# Tuning a minibinder against the transcriptional regulator WhiB

A tryptophan stood out at this site on WhiB, a transcriptional regulator from Pseudonocardiaceae. It shared a nonpolar patch with two phenylalanines and a proline, with several acidic residues nearby. All structures and binding outcomes here were computed predictions, not measurements.

The target, possibly one domain of the protein: MPAPESLHYGRLDAAGRFAEADPHQLHRQVESTVERGCRDAAPEEFFPADGTRFSREALLEERDRIDTLCRSCPVREECLAAALLRGEIYGGWGGLTQPDYQVVQRLWRQRKSDRAA

The 76-residue starting binder: STEELREALRMHERALRELERGGRVPPEAAHYLPVQFRENARRVNEQNSPEARQRLIRAVRILIRAIRRELRRRAR

A model of the two together, with the target as the first chain:
């Protein structure tokens, strides 16, 4: 597992604003938003083939590619939060590549586990 | 939860079977689809788009493999 970076903590904090939201309502808000760059993209842009390994250079390229699709999305933070609340185990969400999402999801689960203790 | 993940797997498998036989994505399976798949699902169900169908088949297969791998990991 890659070590978390400041990008991951920033996205985790932004998603935390929705920690008490109804996940179905949040998902419907994202779904109904027409200005999403992912709407017409091939789904594989967010779901790399199982076993895909990202070198540092490939990860930076993937971040740029995903950012082109998601930077201006008005529900970017809601998209990430909805995915975390629903427990999505794969894919890129809320402007995160698939490997970056995995890091944020791990941190999210740990933060929820710590609060439950 | 693991049970929620098994439910999602069943729904994605159901969607894949319908897609492969030329059918529509059933409404109950559609609720489990990622938001990134929604426009292609609409094009299949409303327009019978062969391109959207093939995109969904490929993407749903990737997701099913990822879910099966995670379930195996939890079983250890």
């Amino acid at each position: 597992m890659p070590a978390p970076e400041s990008l991951h903590y920033g996205r985790l904090d932004a998603a935390g604003r929705f920690a008490e939201a109804d996940p179905h309502q949040l998902h419907r808000q994202v779904e109904s938003t027409v200005e999403r760059g992912c709407r017409d993209a091939a789904p594989e842009e967010f779901f790399p083939a199982d076993g895909t390994r990202f070198s540092r250079e490939a990860l930076l390229e993937e971040r740029d590619r995903i950012d082109t699709l998601c930077r201006s999305c008005p529900v970017r933070e809601e998209c990430l939060a909805a995915a975390l609340l629903r427990g999505e185990i794969y894919g890129g969400w809320g402007g995160l590549t698939q490997p970056d999402y995995q890091v944020v999801q791990r941190l999210w689960r740990q933060r929820k586990s710590d609060r439950a203790a | 939860s693991t049970e929620e993940l098994r439910e999602a797997l069943r729904m994605h498998e159901r969607a894949l079977r319908e897609l492969e036989r030329g059918g529509r994505v059933p409404p109950e399976a559609a609720h489990y689809l990622p938001v990134q798949f929604r426009e292609n699902a609409r094009r299949v169900n409303e327009q019978n788009s062969p391109e959207a169908r093939q995109r969904l088949i490929r993407a749903v297969r990737i997701l099913i493999r990822a879910i099966r791998r995670e379930l195996r990991r939890r079983a250890r």

In the starting model, binder Pro34 and Gln36 lay against that tryptophan, target Trp93. The binder's third helix reached target Glu31, Pro43 and Phe47, while its fourth ran past target Glu44, Asp50 and Tyr90. Each step mutated the template, meaning the best design up to that point.

## 1. Val35Phe, Arg38Pro, Asn40Arg

Once Val35Phe, Arg38Pro and Asn40Arg were introduced, the predicted interaction weakened sharply, and the template stayed. The original third-helix residues had contacted target Val30, Glu31, His27 and Pro43, but the mutant could not be placed reliably. Proline may have distorted the helix, although its effect was not isolated.

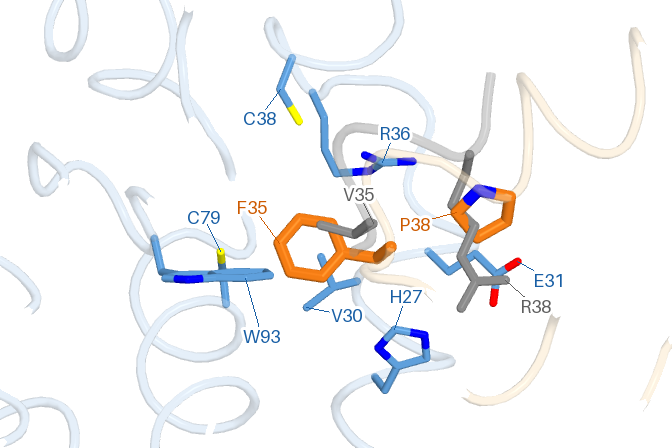
Val35Phe and Arg38Pro, with old side chains gray and new ones orange, near target His27, Val30 and Glu31 in blue. These views use one predicted model apiece and draw its polar contacts as dashes; the description keeps to bonds found in a majority of the models.

## 2. Leu5Met, Arg69Ala

When Leu5Met and Arg69Ala were introduced, the modelled complex was much weaker, and both were dropped. Methionine preserved leucine's contact with target Ile89, whereas alanine removed the fourth helix's salt bridge to target Asp50. That lost charge pair seemed the likelier cause.

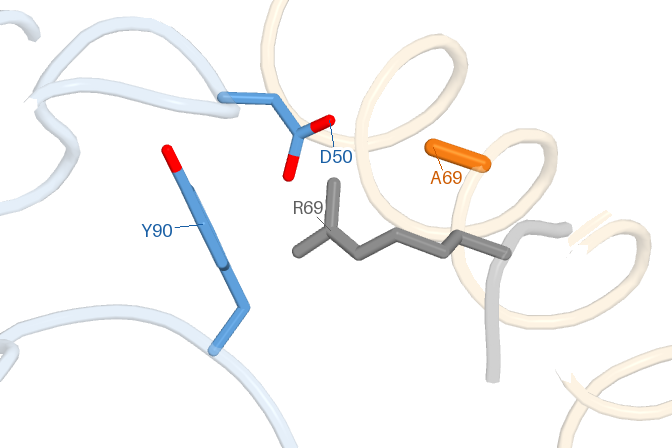
Arg69Ala beside target Asp50 and Tyr90.

## 3. Asn40His

With Asn40His made, the binder was predicted to bind better, and this became the template. Histidine rested against target Pro43 as asparagine had, and binder Val35 gained a contact with target Arg36. A flat imidazole may cover the proline ring better than a small amide does.

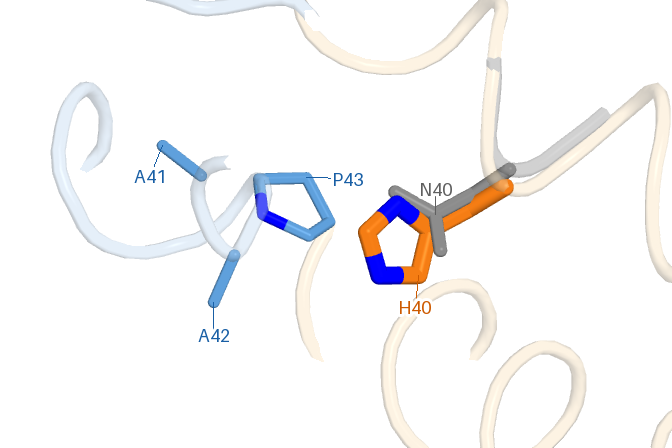
Asn40His beside target Ala41, Ala42 and Pro43.

## 4. Leu33Ile

Once Leu33Ile was introduced, the computed interaction weakened, so leucine stayed. This loop position only grazed the target, at Arg86 before and His27 afterward. Such marginal contacts did not explain the loss.

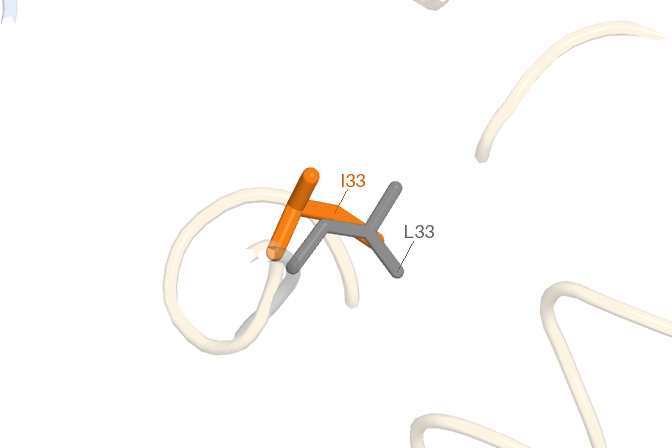
Leu33Ile, with no target residue near enough to be drawn.

## 5. Phe37Tyr, Arg43Phe, Ala66Leu

When Phe37Tyr, Arg43Phe and Ala66Leu were introduced, the predicted complex was far weaker, with no dependable binding geometry, and none was kept. In the template, binder Phe37 had met target Pro43 and Phe47, binder Arg43 had paired with target Asp40, and binder Ala66 had touched target Tyr90. An awkward hydroxyl, a missing charge or extra bulk could each have contributed.

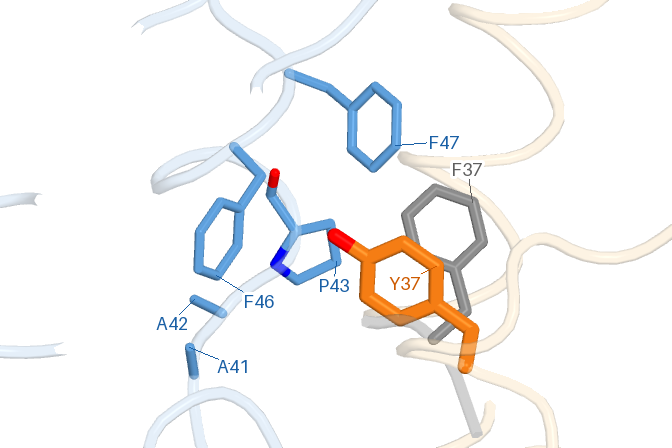
Phe37Tyr near target Pro43, Phe46 and Phe47.

## 6. Arg38Ala, Glu51Gln, Arg55Ala

With Arg38Ala, Glu51Gln and Arg55Ala made, the binder was expected to bind better, and all three were carried forward. The arginines gave up salt bridges to target Glu31 and Glu44, yet the alanines still touched target Glu31 and Pro43. Binder position 51 had no lasting contact either way. Perhaps small, helix-favoring residues outweighed flexible charge pairs here, but no single mutation could be credited.

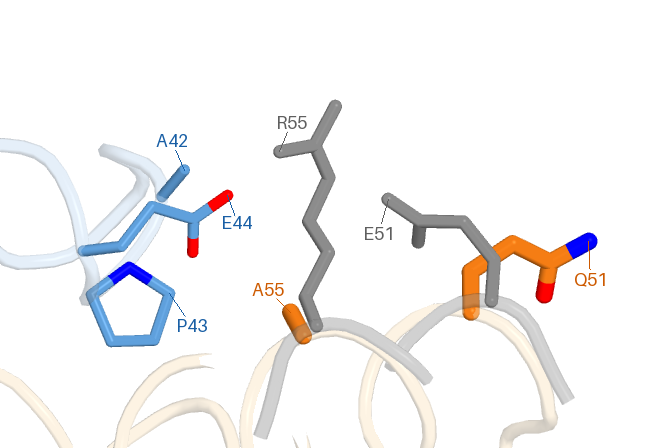
Arg55Ala and Glu51Gln, shown with target Ala42, Pro43 and Glu44.

## 7. Val35Phe, His40Gln

Once Val35Phe and His40Gln were introduced, the modelled interaction weakened greatly, and the template stood. Phenylalanine kept valine's contacts with target Val30 and Glu31, left Arg36, and reached His27, Cys79 and Trp93, while binder His31 lost a backbone hydrogen bond to target Arg86. The extra contacts may have reflected crowding. Glutamine still met target Pro43, but it lacked the ring gained in step 3.

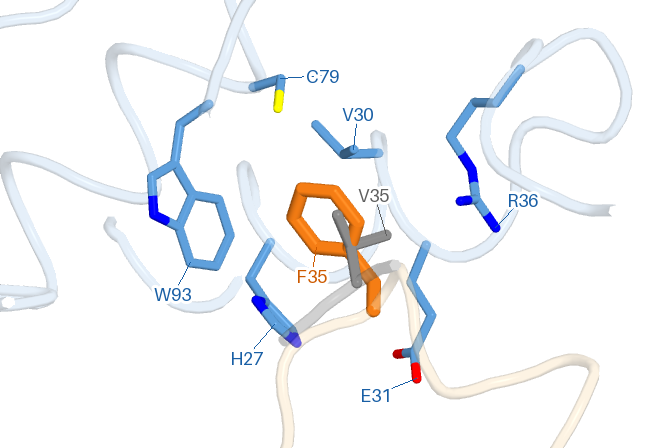
Val35Phe among target His27, Val30, Glu31, Cys79 and Trp93.

## 8. Phe37Leu

When Phe37Leu was introduced, the predicted complex was about as tight, and phenylalanine was retained. Leucine covered the same target residues, Pro43 and Phe47, suggesting that nonpolar surface mattered more here than aromaticity.

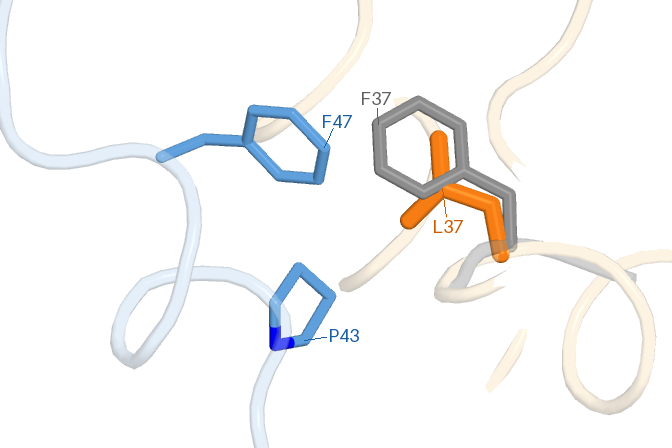
Phe37Leu beside target Pro43 and Phe47.

## 9. Ala59Leu

With Ala59Leu made, the binder was predicted to bind about equally well, leaving the template unchanged. This fourth-helix residue stayed against target Pro43 and traded target Glu44 for Phe47. There was apparently room for a larger side chain, but no net reward.

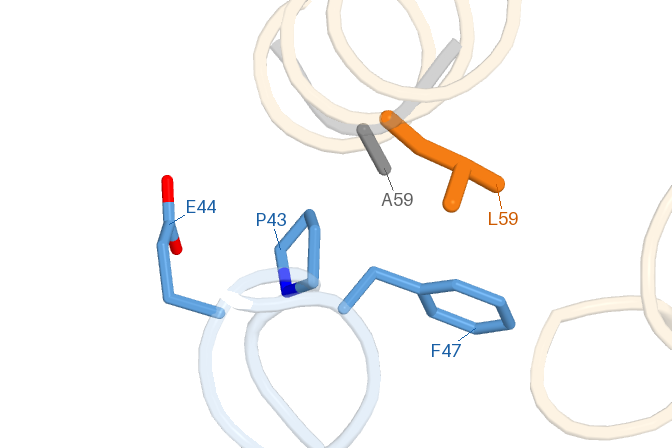
Ala59Leu near target Pro43, Glu44 and Phe47.

## 10. Glu4Asp, Val25Ile

Once Glu4Asp and Val25Ile were introduced, the computed interaction strengthened, and both joined the template. Neither position, in the first helix and a loop respectively, held a consistent target contact before or after. An unfavorable approach between binder Glu39 and target Asp40 disappeared, but that also happened in step 9 without benefit, so the contacts left this gain unexplained.

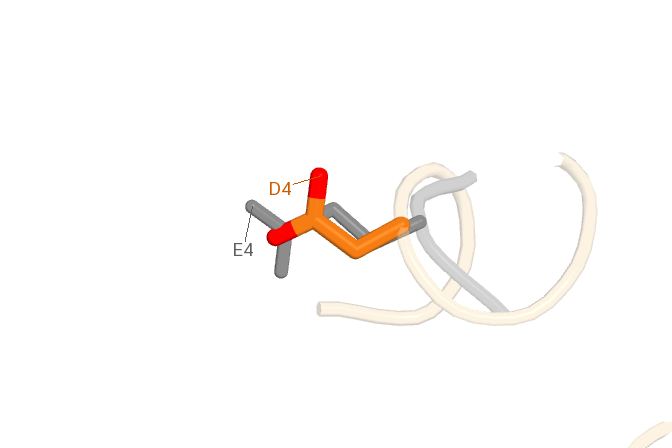
Glu4Asp, with no target residue within drawing range.

## 11. Ala55Arg, Leu63Ala

When Ala55Arg and Leu63Ala were introduced, the modelled complex was weaker, and both were discarded. The restored arginine touched target Ala42 as well as Pro43 without recovering its salt bridge. Trimming binder Leu63 removed glancing contacts with target Phe47 and Tyr90, and neighboring binder Ile62 lost target Ala49. Either mutation might have unsettled the fourth helix.

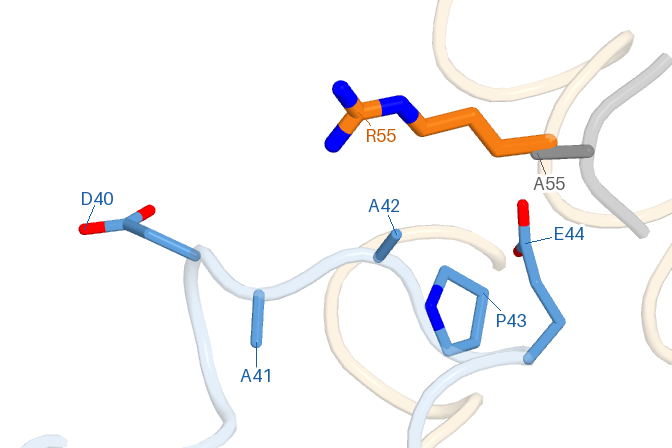
Ala55Arg near target Ala42, Pro43 and Glu44.

## 12. Leu33Val, Gln36Phe, Ile67Met

With Leu33Val, Gln36Phe and Ile67Met made, the binder was expected to bind far worse, and the template stayed. Binder positions 33 and 67 kept their target neighbors. Glutamine had nestled among target Cys38, Phe46 and Trp93 while hydrogen bonding to the backbone of Gly92. Phenylalanine added target Phe47 and Cys79 but could not make that bond, a plausible source of the loss.

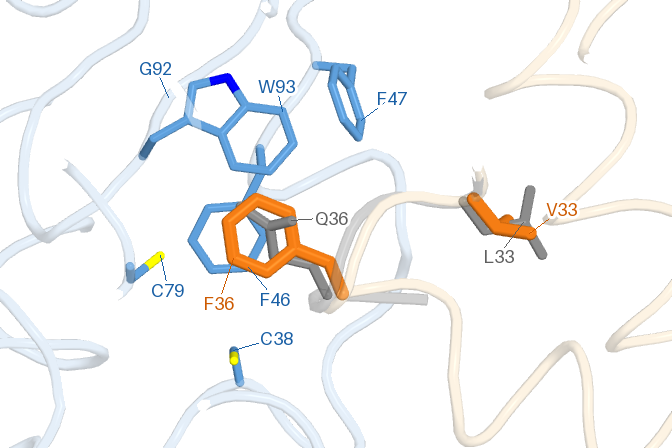
Gln36Phe and Leu33Val, shown with target Phe46, Gly92 and Trp93.

## 13. Ala59Pro

Once Ala59Pro was introduced, the predicted interaction persisted essentially unaltered, and alanine stayed. Proline kept the contacts with target Pro43 and Glu44, while binder Leu56 replaced Ala55 against that target proline. The fourth helix seemed to absorb a usually disruptive residue through a local adjustment.

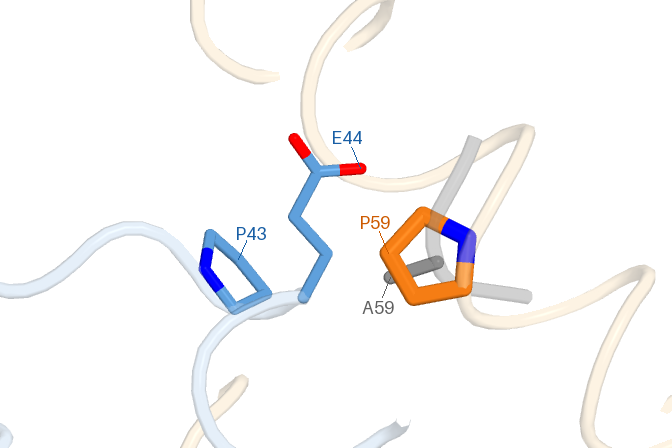
Ala59Pro beside target Pro43 and Glu44.

## 14. Leu33Phe

When Leu33Phe was introduced, the computed complex was hardly different in strength, so the mutation was not adopted. Like leucine, the ring only brushed target His27 and Arg86, and its extra surface apparently went unused.

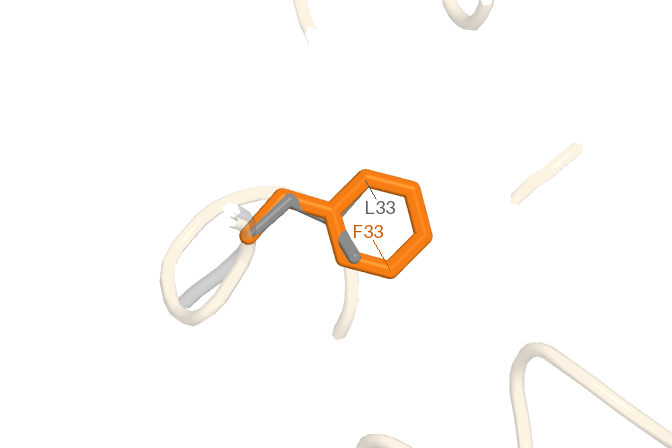
Leu33Phe, with no target residue close enough to appear.

## 15. Gln36Phe, His40Val, Arg65His

With Gln36Phe, His40Val and Arg65His made, the binder was predicted to bind much worse, and all were dropped. Phenylalanine again forfeited the hydrogen bond to target Gly92, and valine lost histidine's contact with target Pro43. Binder His65 gained a hydrogen bond to target Asp50, but that apparently could not offset the losses in the third helix.

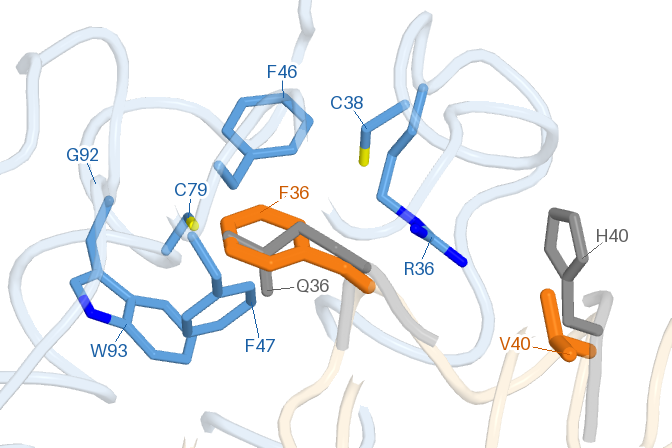
Gln36Phe and His40Val, shown with target Cys38, Phe46, Gly92 and Trp93.

## 16. Ala8Lys, Phe37Leu

Once Ala8Lys and Phe37Leu were introduced, the modelled interaction remained much the same, and the template was retained. Where alanine had made no lasting contact, lysine reached from the first helix to form a salt bridge with target Glu88 and a hydrogen bond to the backbone of target Arg86. Leucine kept its contacts from step 8. The cost of desolvating and ordering lysine may have cancelled its new bonds.

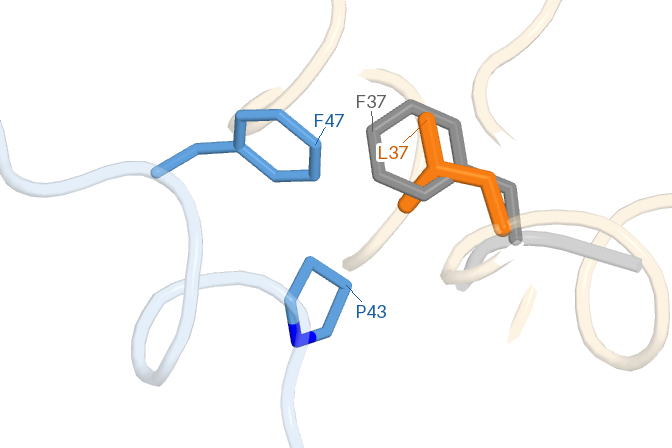
Phe37Leu next to target Pro43 and Phe47.

## 17. Ala38Gln, Arg43His

When Ala38Gln and Arg43His were introduced, the predicted complex was weaker, and neither was kept. Glutamine exchanged alanine's simple contact for hydrogen bonds to target Arg36 and the backbone of target Glu31, while histidine lost arginine's salt bridge to target Asp40. As in step 5, removing binder Arg43 accompanied a decline, though it was never tested alone.

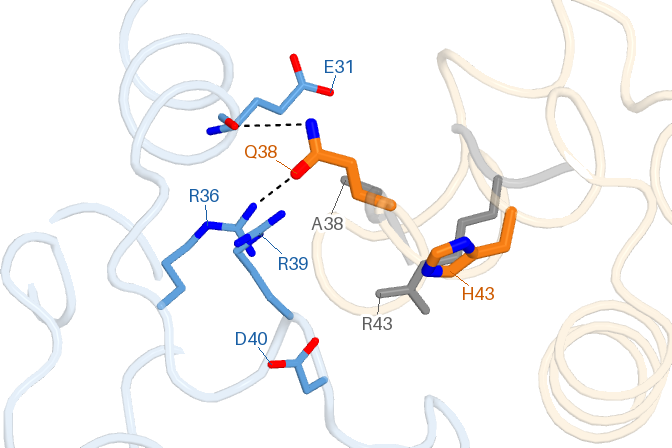
Ala38Gln and Arg43His near target Glu31, Arg36 and Asp40.

## What this target wants from a binder

The best design carried Glu4Asp, Val25Ile, Arg38Ala, Asn40His, Glu51Gln and Arg55Ala. It was predicted to bind far better than the start, with a confidently modelled interface.

Its sequence: STEDLREALRMHERALRELERGGRIPPEAAHYLPVQFAEHARRVNEQNSPQARQALIRAVRILIRAIRRELRRRAR

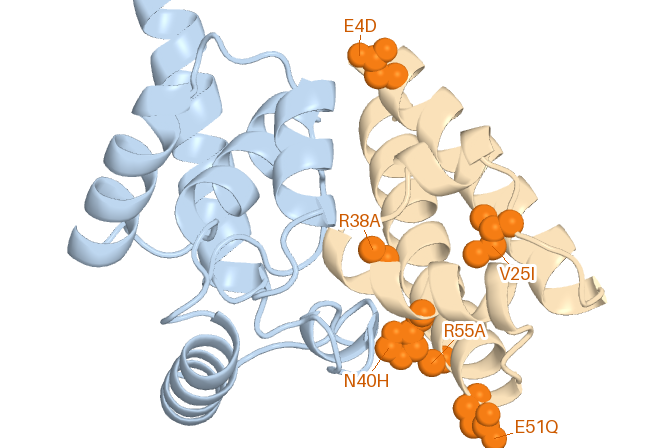
The whole final complex, with the target pale blue, the binder pale orange and side chains that differ from the start as orange spheres.

The predictions favored a closely fitted center: binder Pro34 and Gln36 against target Trp93, with the glutamine hydrogen bonded to the target backbone. Around it they favored a compact valine at binder position 35, phenylalanine or leucine at 37, and histidine at 40 over target Pro43. Nonpolar binder Ile62, Ala66 and Ile67 extended the interface across target Phe47, Tyr90 and Ile89.

Charge appeared useful only in particular places. The favored design kept binder Arg43 and Arg69 opposite target Asp40 and Asp50, yet had alanine at positions 38 and 55. Binder position 59 tolerated alanine, leucine or proline.

The predictions argued against isoleucine at binder position 33 and, on evidence from combined mutations only, against phenylalanine at 35 or 36, proline at 38, and removing either aspartate-facing salt bridge. Near the tryptophan, they favored preserving the fit and the backbone hydrogen bond over adding bulk.